# Side-chain replacements in a minibinder against a Glutamicibacter helicase

A leucine on a loop of the target, a helicase from Glutamicibacter (possibly a single domain of it), lies against helices 2 and 3 of an 86-residue minibinder. All structures and outcomes here are computed predictions rather than measurements, and real binding may differ.

Target sequence: MNASLHTVAIGGLSRSALKSKLRDRGIQLNDFANQLVLHPVFNNVQAPIVKHFAIRRLADLGLNDGASLSEVFSAAQRHHLSLCPVTAGPYLRLAYTNQPMSKHSVLNVGKAPNSSLTVASVALGDDEFPKGFYLRTVDDQQWLRGYRCTDEHLFSADDHFIFLAAS

Starting binder sequence: SDEGFTPDERDLVDELERRLREFVEEHGVSDEEIEEKMRRFMRLVRLGIRYMRRIYGGSMTREDMEQLRKEFEEFLRELREELRRR

This leucine, Leu107, belongs to a largely hydrophobic stretch of the target that includes Val106 and Val109. Nearby, target Pro113, Tyr134 and Tyr147 receive the end of binder helix 2, while target Arg136 and Asp139 face the start of helix 3. Each candidate is compared with the parent, the best design up to that point.

## The start of helix 3 and the end of helix 2

Arg54Glu in helix 2, with Glu63Ser and Glu71Asp in helix 3, is predicted to improve binding. Glu63 places a negative charge near target Asp139, whereas Ser63 hydrogen-bonds to it through both side chain and backbone. Asp71 keeps the hydrogen bond to target Ser105, position 54 stays peripheral, and binder Gln67 gains contact with target His104. Relief of charge repulsion is a plausible cause, although no replacement is isolated. This candidate becomes the parent.

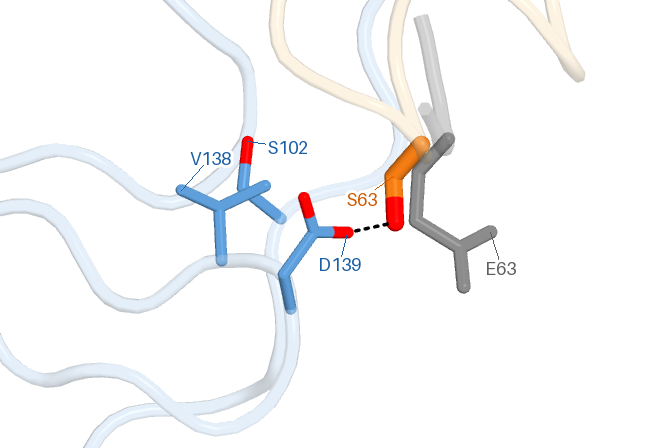
Glu63Ser beside target Ser102, Val138 and Asp139, with the old side chain gray, the new one orange and target residues blue. These views use one predicted model apiece and draw its polar contacts as dashes; the description keeps to bonds found in a majority of the models.

Tyr56Trp at the end of helix 2 and Arg62Lys in helix 3 leave predicted affinity essentially unchanged. The larger ring keeps most of the tyrosine's packing, reaching target Phe155 while losing target Lys111. Position 62 bonds to target Asp139 through its backbone, which lysine does as well as arginine. The parent is retained.

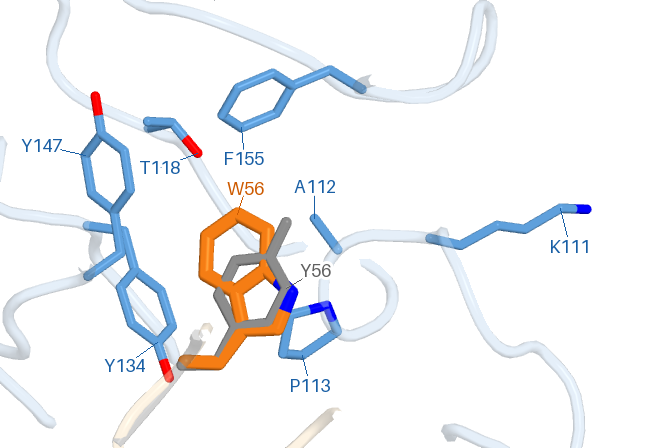
Tyr56Trp among target Lys111, Pro113, Tyr134, Tyr147 and Phe155.

With Ile55Pro in helix 2 and Leu68Glu in helix 3, predicted affinity falls sharply. Pro55 keeps the backbone hydrogen bond to target Arg148 but loses target Cys149, and Glu68 gives up the leucine's packing against target Val106 and Leu107. Proline may strain the helix, and a carboxylate is a poor partner for a hydrophobic patch; either could account for the loss.

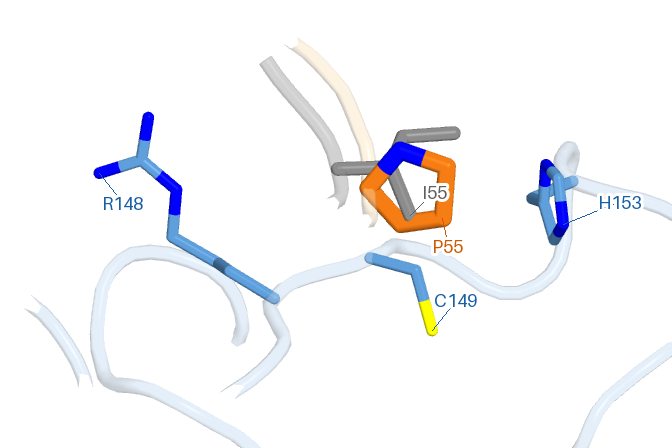
Ile55Pro beside target Arg148, Cys149 and His153.

Combining Ile55Met and Ser63His with Gly57Asn, in the loop after helix 2, is predicted to impair binding. Met55 additionally reaches target Phe155, and Asn57 bonds to the backbone of target Asp31 and Phe32. His63 still hydrogen-bonds to target Asp139, but the backbone bonds from binder positions 62 and 63 disappear, which may outweigh the gains.

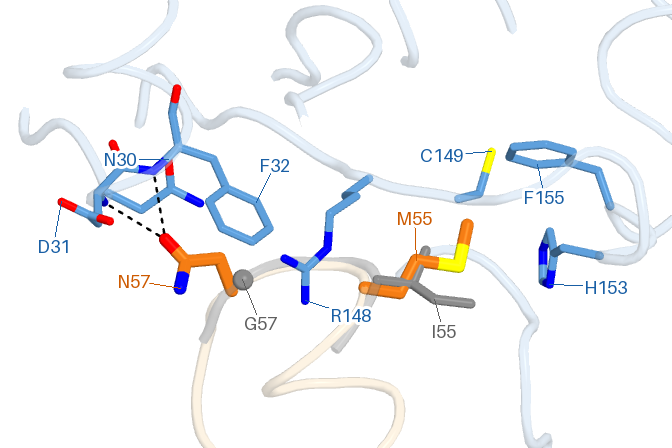
Ile55Met and Gly57Asn with target Asn30, Asp31, Phe32, Cys149, His153 and Phe155.

Ile55Gln, Tyr56Thr and Arg62Trp together are predicted to be severely damaging. Threonine retains packing against target Tyr134 but cannot span target Lys111, Ala112, Pro113 and Tyr147 as the ring does. Gln55 loses target His153, while Trp62 preserves the backbone bond to target Asp139. An underfilled pocket around position 56 is a likely contributor.

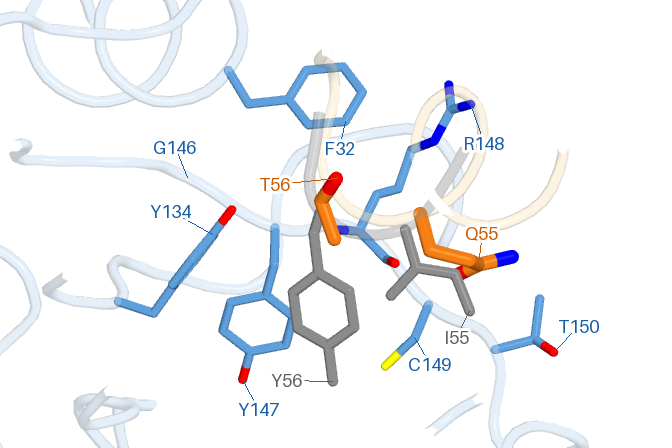
Tyr56Thr and Ile55Gln near target Tyr134, Tyr147, Arg148 and Cys149.

## Helix 2 and the connecting loop

Predicted binding is much weaker with Arg53Tyr in helix 2 and Gly57Lys in the loop. Position 53 loses its glancing contact with target Phe32, while Lys57 lies against target Asp31 and Phe32 and keeps the backbone bond to target Asn30. The contacts offer little explanation, but glycine allows backbone angles that other residues disfavor, and this turn may need them.

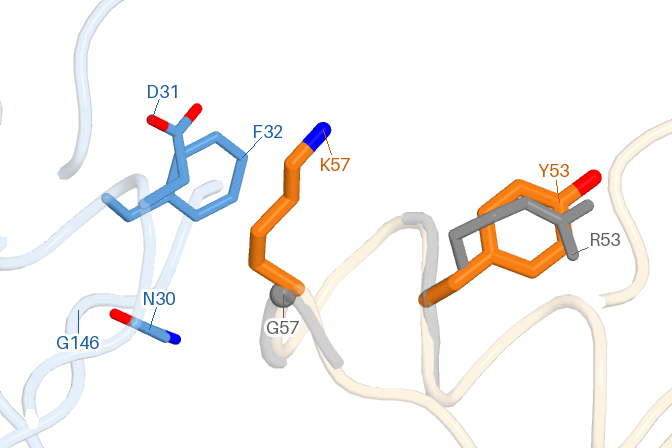
Gly57Lys and Arg53Tyr near target Asn30, Asp31 and Phe32.

Pairing Arg53Tyr instead with Ile49Trp, also in helix 2, lowers predicted affinity. Old and new side chains alike only graze the target, position 49 at Val106 and position 53 at Phe32. Binder Leu68 loses its contact with target Leu107, so the added bulk may disturb how the helices sit.

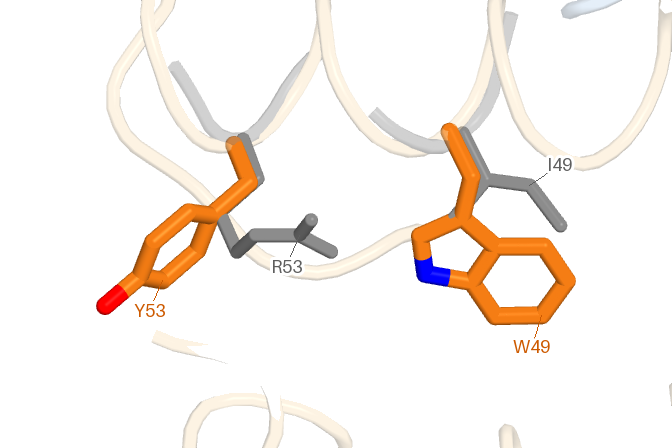
Ile49Trp and Arg53Tyr, with no target residue near enough to be drawn.

The candidate carrying Arg53Leu and Tyr56Trp is predicted to bind more strongly. Trp56 keeps the tyrosine's contacts, adds target Phe155 and hydrogen-bonds to the backbone of target Gly110 and Lys111. Its broad indole ring and NH donor appear to suit this pocket. Leu53 only brushes target Phe32, yet Tyr56Trp gives no predicted gain alongside Arg62Lys, so the credit belongs to the pair. Both replacements pass into the new parent.

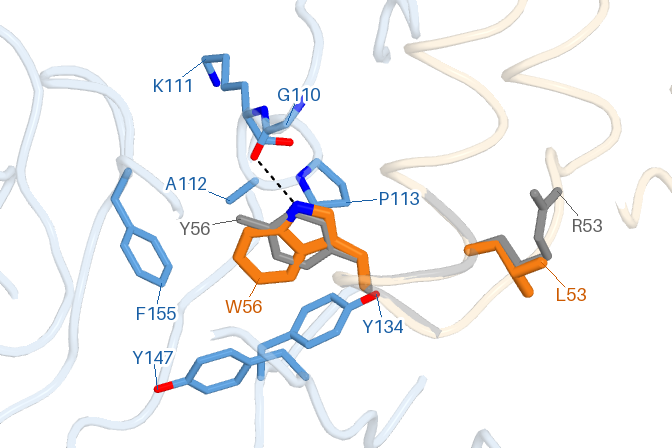
Tyr56Trp and Arg53Leu with target Gly110, Lys111, Pro113, Tyr134, Tyr147 and Phe155.

Ser59Pro in the loop, together with Arg62Lys, is predicted to be tolerated, without a gain. Pro59 comes just within reach of target Arg145, and Lys62 keeps the backbone bond to target Asp139. Binder Leu44 and Val45 settle against target Leu107, perhaps offsetting the lost bond from Gly57 to target Asn30. The parent stays as it is.

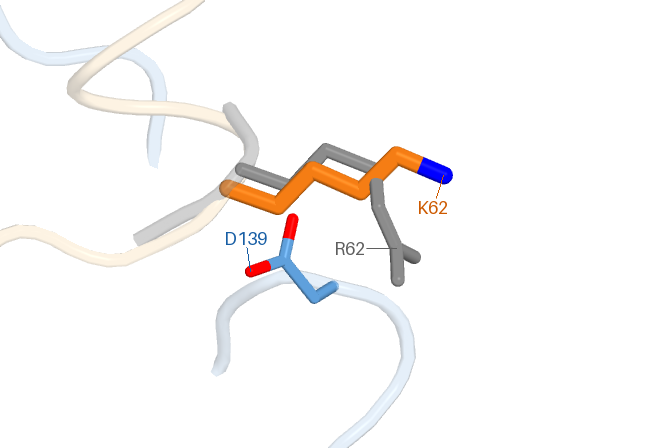
Arg62Lys beside target Asp139.

Predicted affinity drops steeply with Phe41Met and Tyr51Met in helix 2 plus Gly57Met. Met41 still meets target Leu107, and Met51 keeps target Val109 but loses Gly110. Met57 adds packing along target Asn30, Asp31 and Phe32. The cost of removing the aromatic rings cannot be separated from that of replacing the glycine.

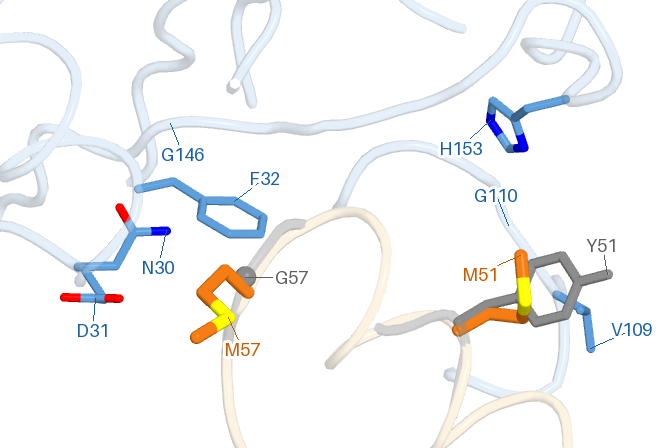
Gly57Met and Tyr51Met with target Asn30, Asp31, Phe32, Val109 and Gly110.

Glu54Leu with Gly57Glu is predicted to weaken binding. Position 54 remains at the fringe of target Phe32 and Arg148. Glu57 gains packing and a hydrogen bond to the backbone of target Asp31, but brings its charge near that residue's carboxylate. Repulsion may add to a more general cost of losing glycine.

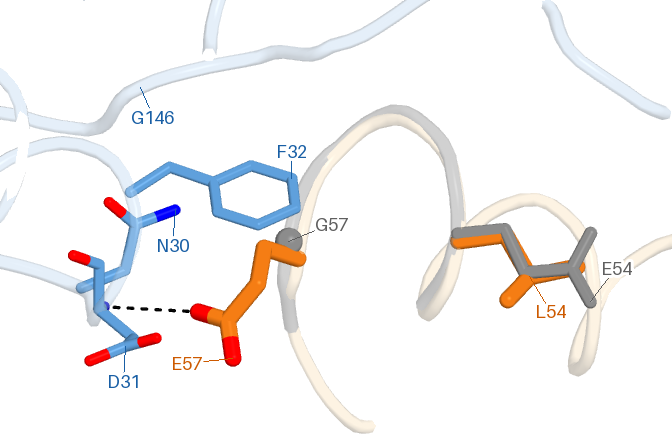
Gly57Glu and Glu54Leu near target Asn30, Asp31 and Phe32.

## The faces toward target Ser105 and Val138

Ile49Leu in helix 2 and Asp71Thr in helix 3 are predicted to impair binding. Leu49, like isoleucine, makes only slight contact with target Val106. Thr71 stays against target Leu107 but loses the hydrogen bond to Ser105 that both glutamate and aspartate provide, suggesting that a carboxylate suits this hydroxyl. Binder Trp56 also loses its bonds to target Gly110 and Lys111.

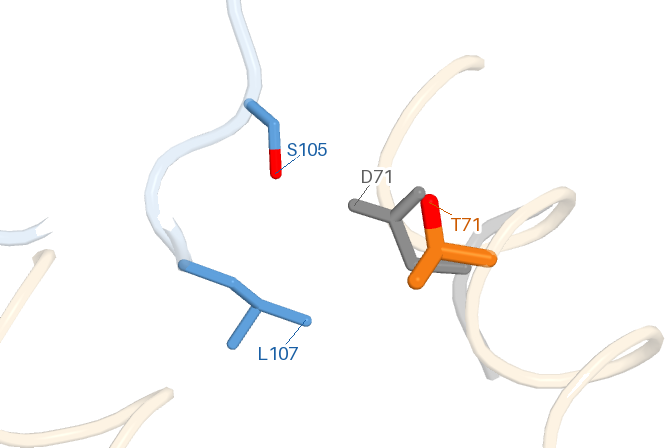
Asp71Thr beside target Ser105 and Leu107.

When Ile49Trp accompanies the loop replacement Thr61Ile, predicted binding is far weaker. Trp49 now rests on target Val106, and Ile61 reaches target Trp143 as well as Val138. However, binder Trp56 loses its bond to target Gly110, and Leu68 parts from target Leu107. The latter loss occurs in both Trp49 candidates, suggesting that bulk here displaces existing packing.

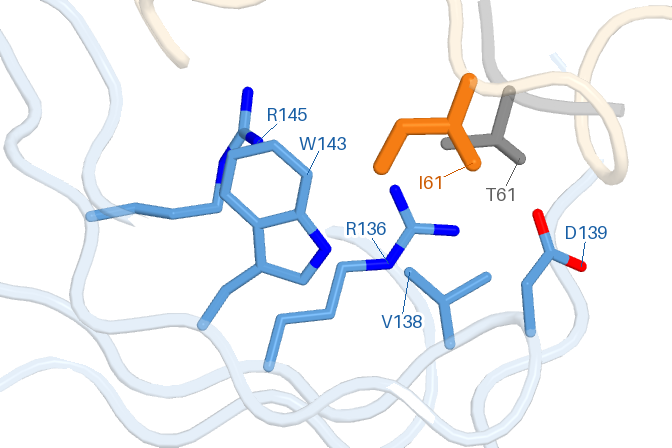
Thr61Ile among target Arg136, Val138, Asp139, Trp143 and Arg145.

Ser30Ala in an earlier binder loop, Val45Leu in helix 2 and Thr61Ala make little difference to predicted affinity. Binder position 30 has no persistent target contact, position 45 only skims target Leu107, and Ala61 still meets target Val138. The threonine hydroxyl therefore seems dispensable. The parent is kept.

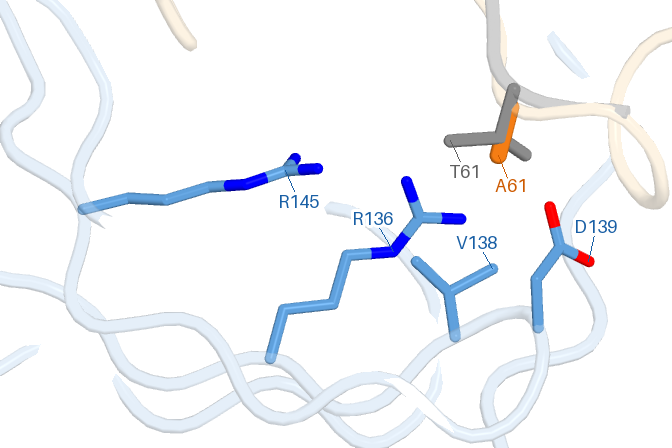
Thr61Ala near target Arg136, Val138, Asp139 and Arg145.

Leu47Val in helix 2 with Asp64Thr in helix 3 is predicted to be highly damaging. Val47 maintains contact with target Val109, but neutral Thr64 cannot form the aspartate's salt bridge with target Arg136. Binder Trp56 also loses its hold on target Gly110 and Lys111, as Tyr51 engages Lys111. The missing charge pair is a plausible cause, though it is not tested alone.

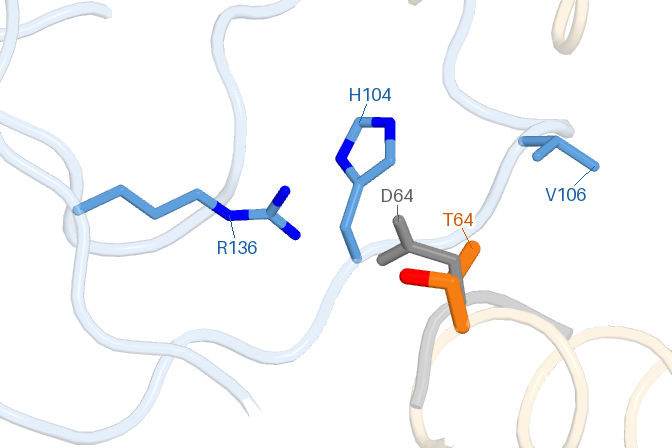
Asp64Thr beside target His104, Val106 and Arg136.

Val45Glu in helix 2, with Arg62Lys and Gln67Trp in helix 3, greatly reduces predicted affinity. Glu45 hydrogen-bonds to target Asn108, and Trp67 spreads over target Ser102 to Ser105 and Val138. Meanwhile, position 62 loses its bond to target Asp139, binder Phe41 leaves target Leu107, and binder Leu47 and Tyr51 leave target Val109. The new contacts seem to come at the expense of hydrophobic packing along helix 2.

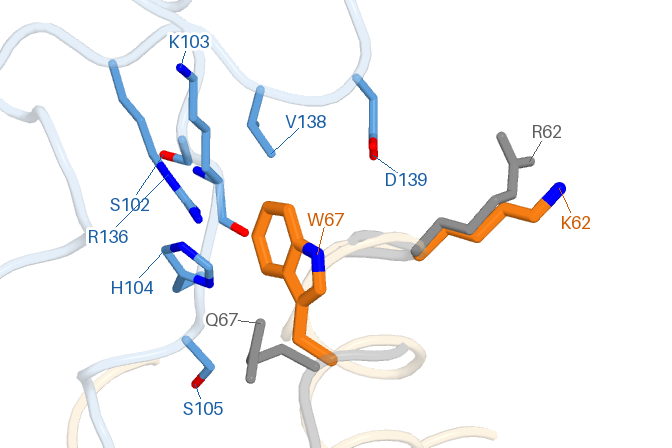
Gln67Trp and Arg62Lys with target Ser102, Lys103, His104, Ser105, Val138 and Asp139.

## The whole interface

The best design overall carries Arg53Leu, Arg54Glu, Tyr56Trp, Glu63Ser and Glu71Asp. Its predicted binding is stronger than that of the starting design, and its interface is modelled with confidence.

Final binder sequence: SDEGFTPDERDLVDELERRLREFVEEHGVSDEEIEEKMRRFMRLVRLGIRYMLEIWGGSMTRSDMEQLRKDFEEFLRELREELRRR

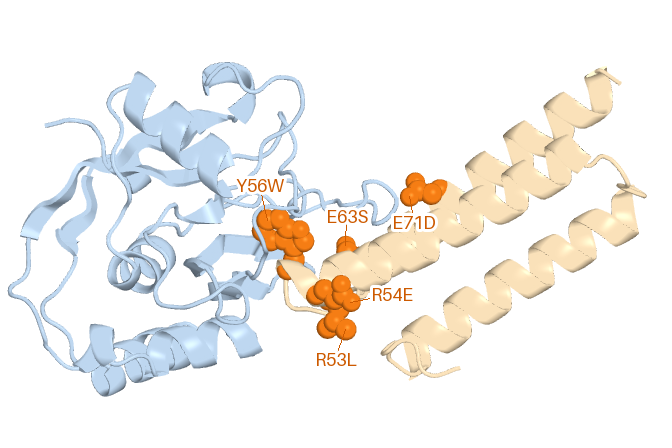
The final complex, with the target pale blue, the binder pale orange and side chains that differ from the start as orange spheres.

The predictions favor a large aromatic residue at binder position 56, filling the pocket formed by target Pro113, Tyr134 and Tyr147; tryptophan does best when paired with Leu53. On either side they favor Ile55 and Gly57, whose backbones bond to target Arg148 and Asn30. Hydrophobic or aromatic side chains at binder positions 41, 47, 51, 60 and 68 cover target Val106, Leu107 and Val109. The preferred polar partners are a small neutral hydrogen-bond donor at 63 for target Asp139, and carboxylates at 64 and 71 for target Arg136 and Ser105.

Because replacements are made in groups, the features to avoid are inferred. The predictions disfavor a side chain at binder position 57, a small residue at 56, proline at 55, tryptophan at 49, acidic residues at 45 or 68, and loss of the carboxylate at 64 or 71. They also disfavor gaining peripheral contacts at the cost of packing around target Leu107 and Val109.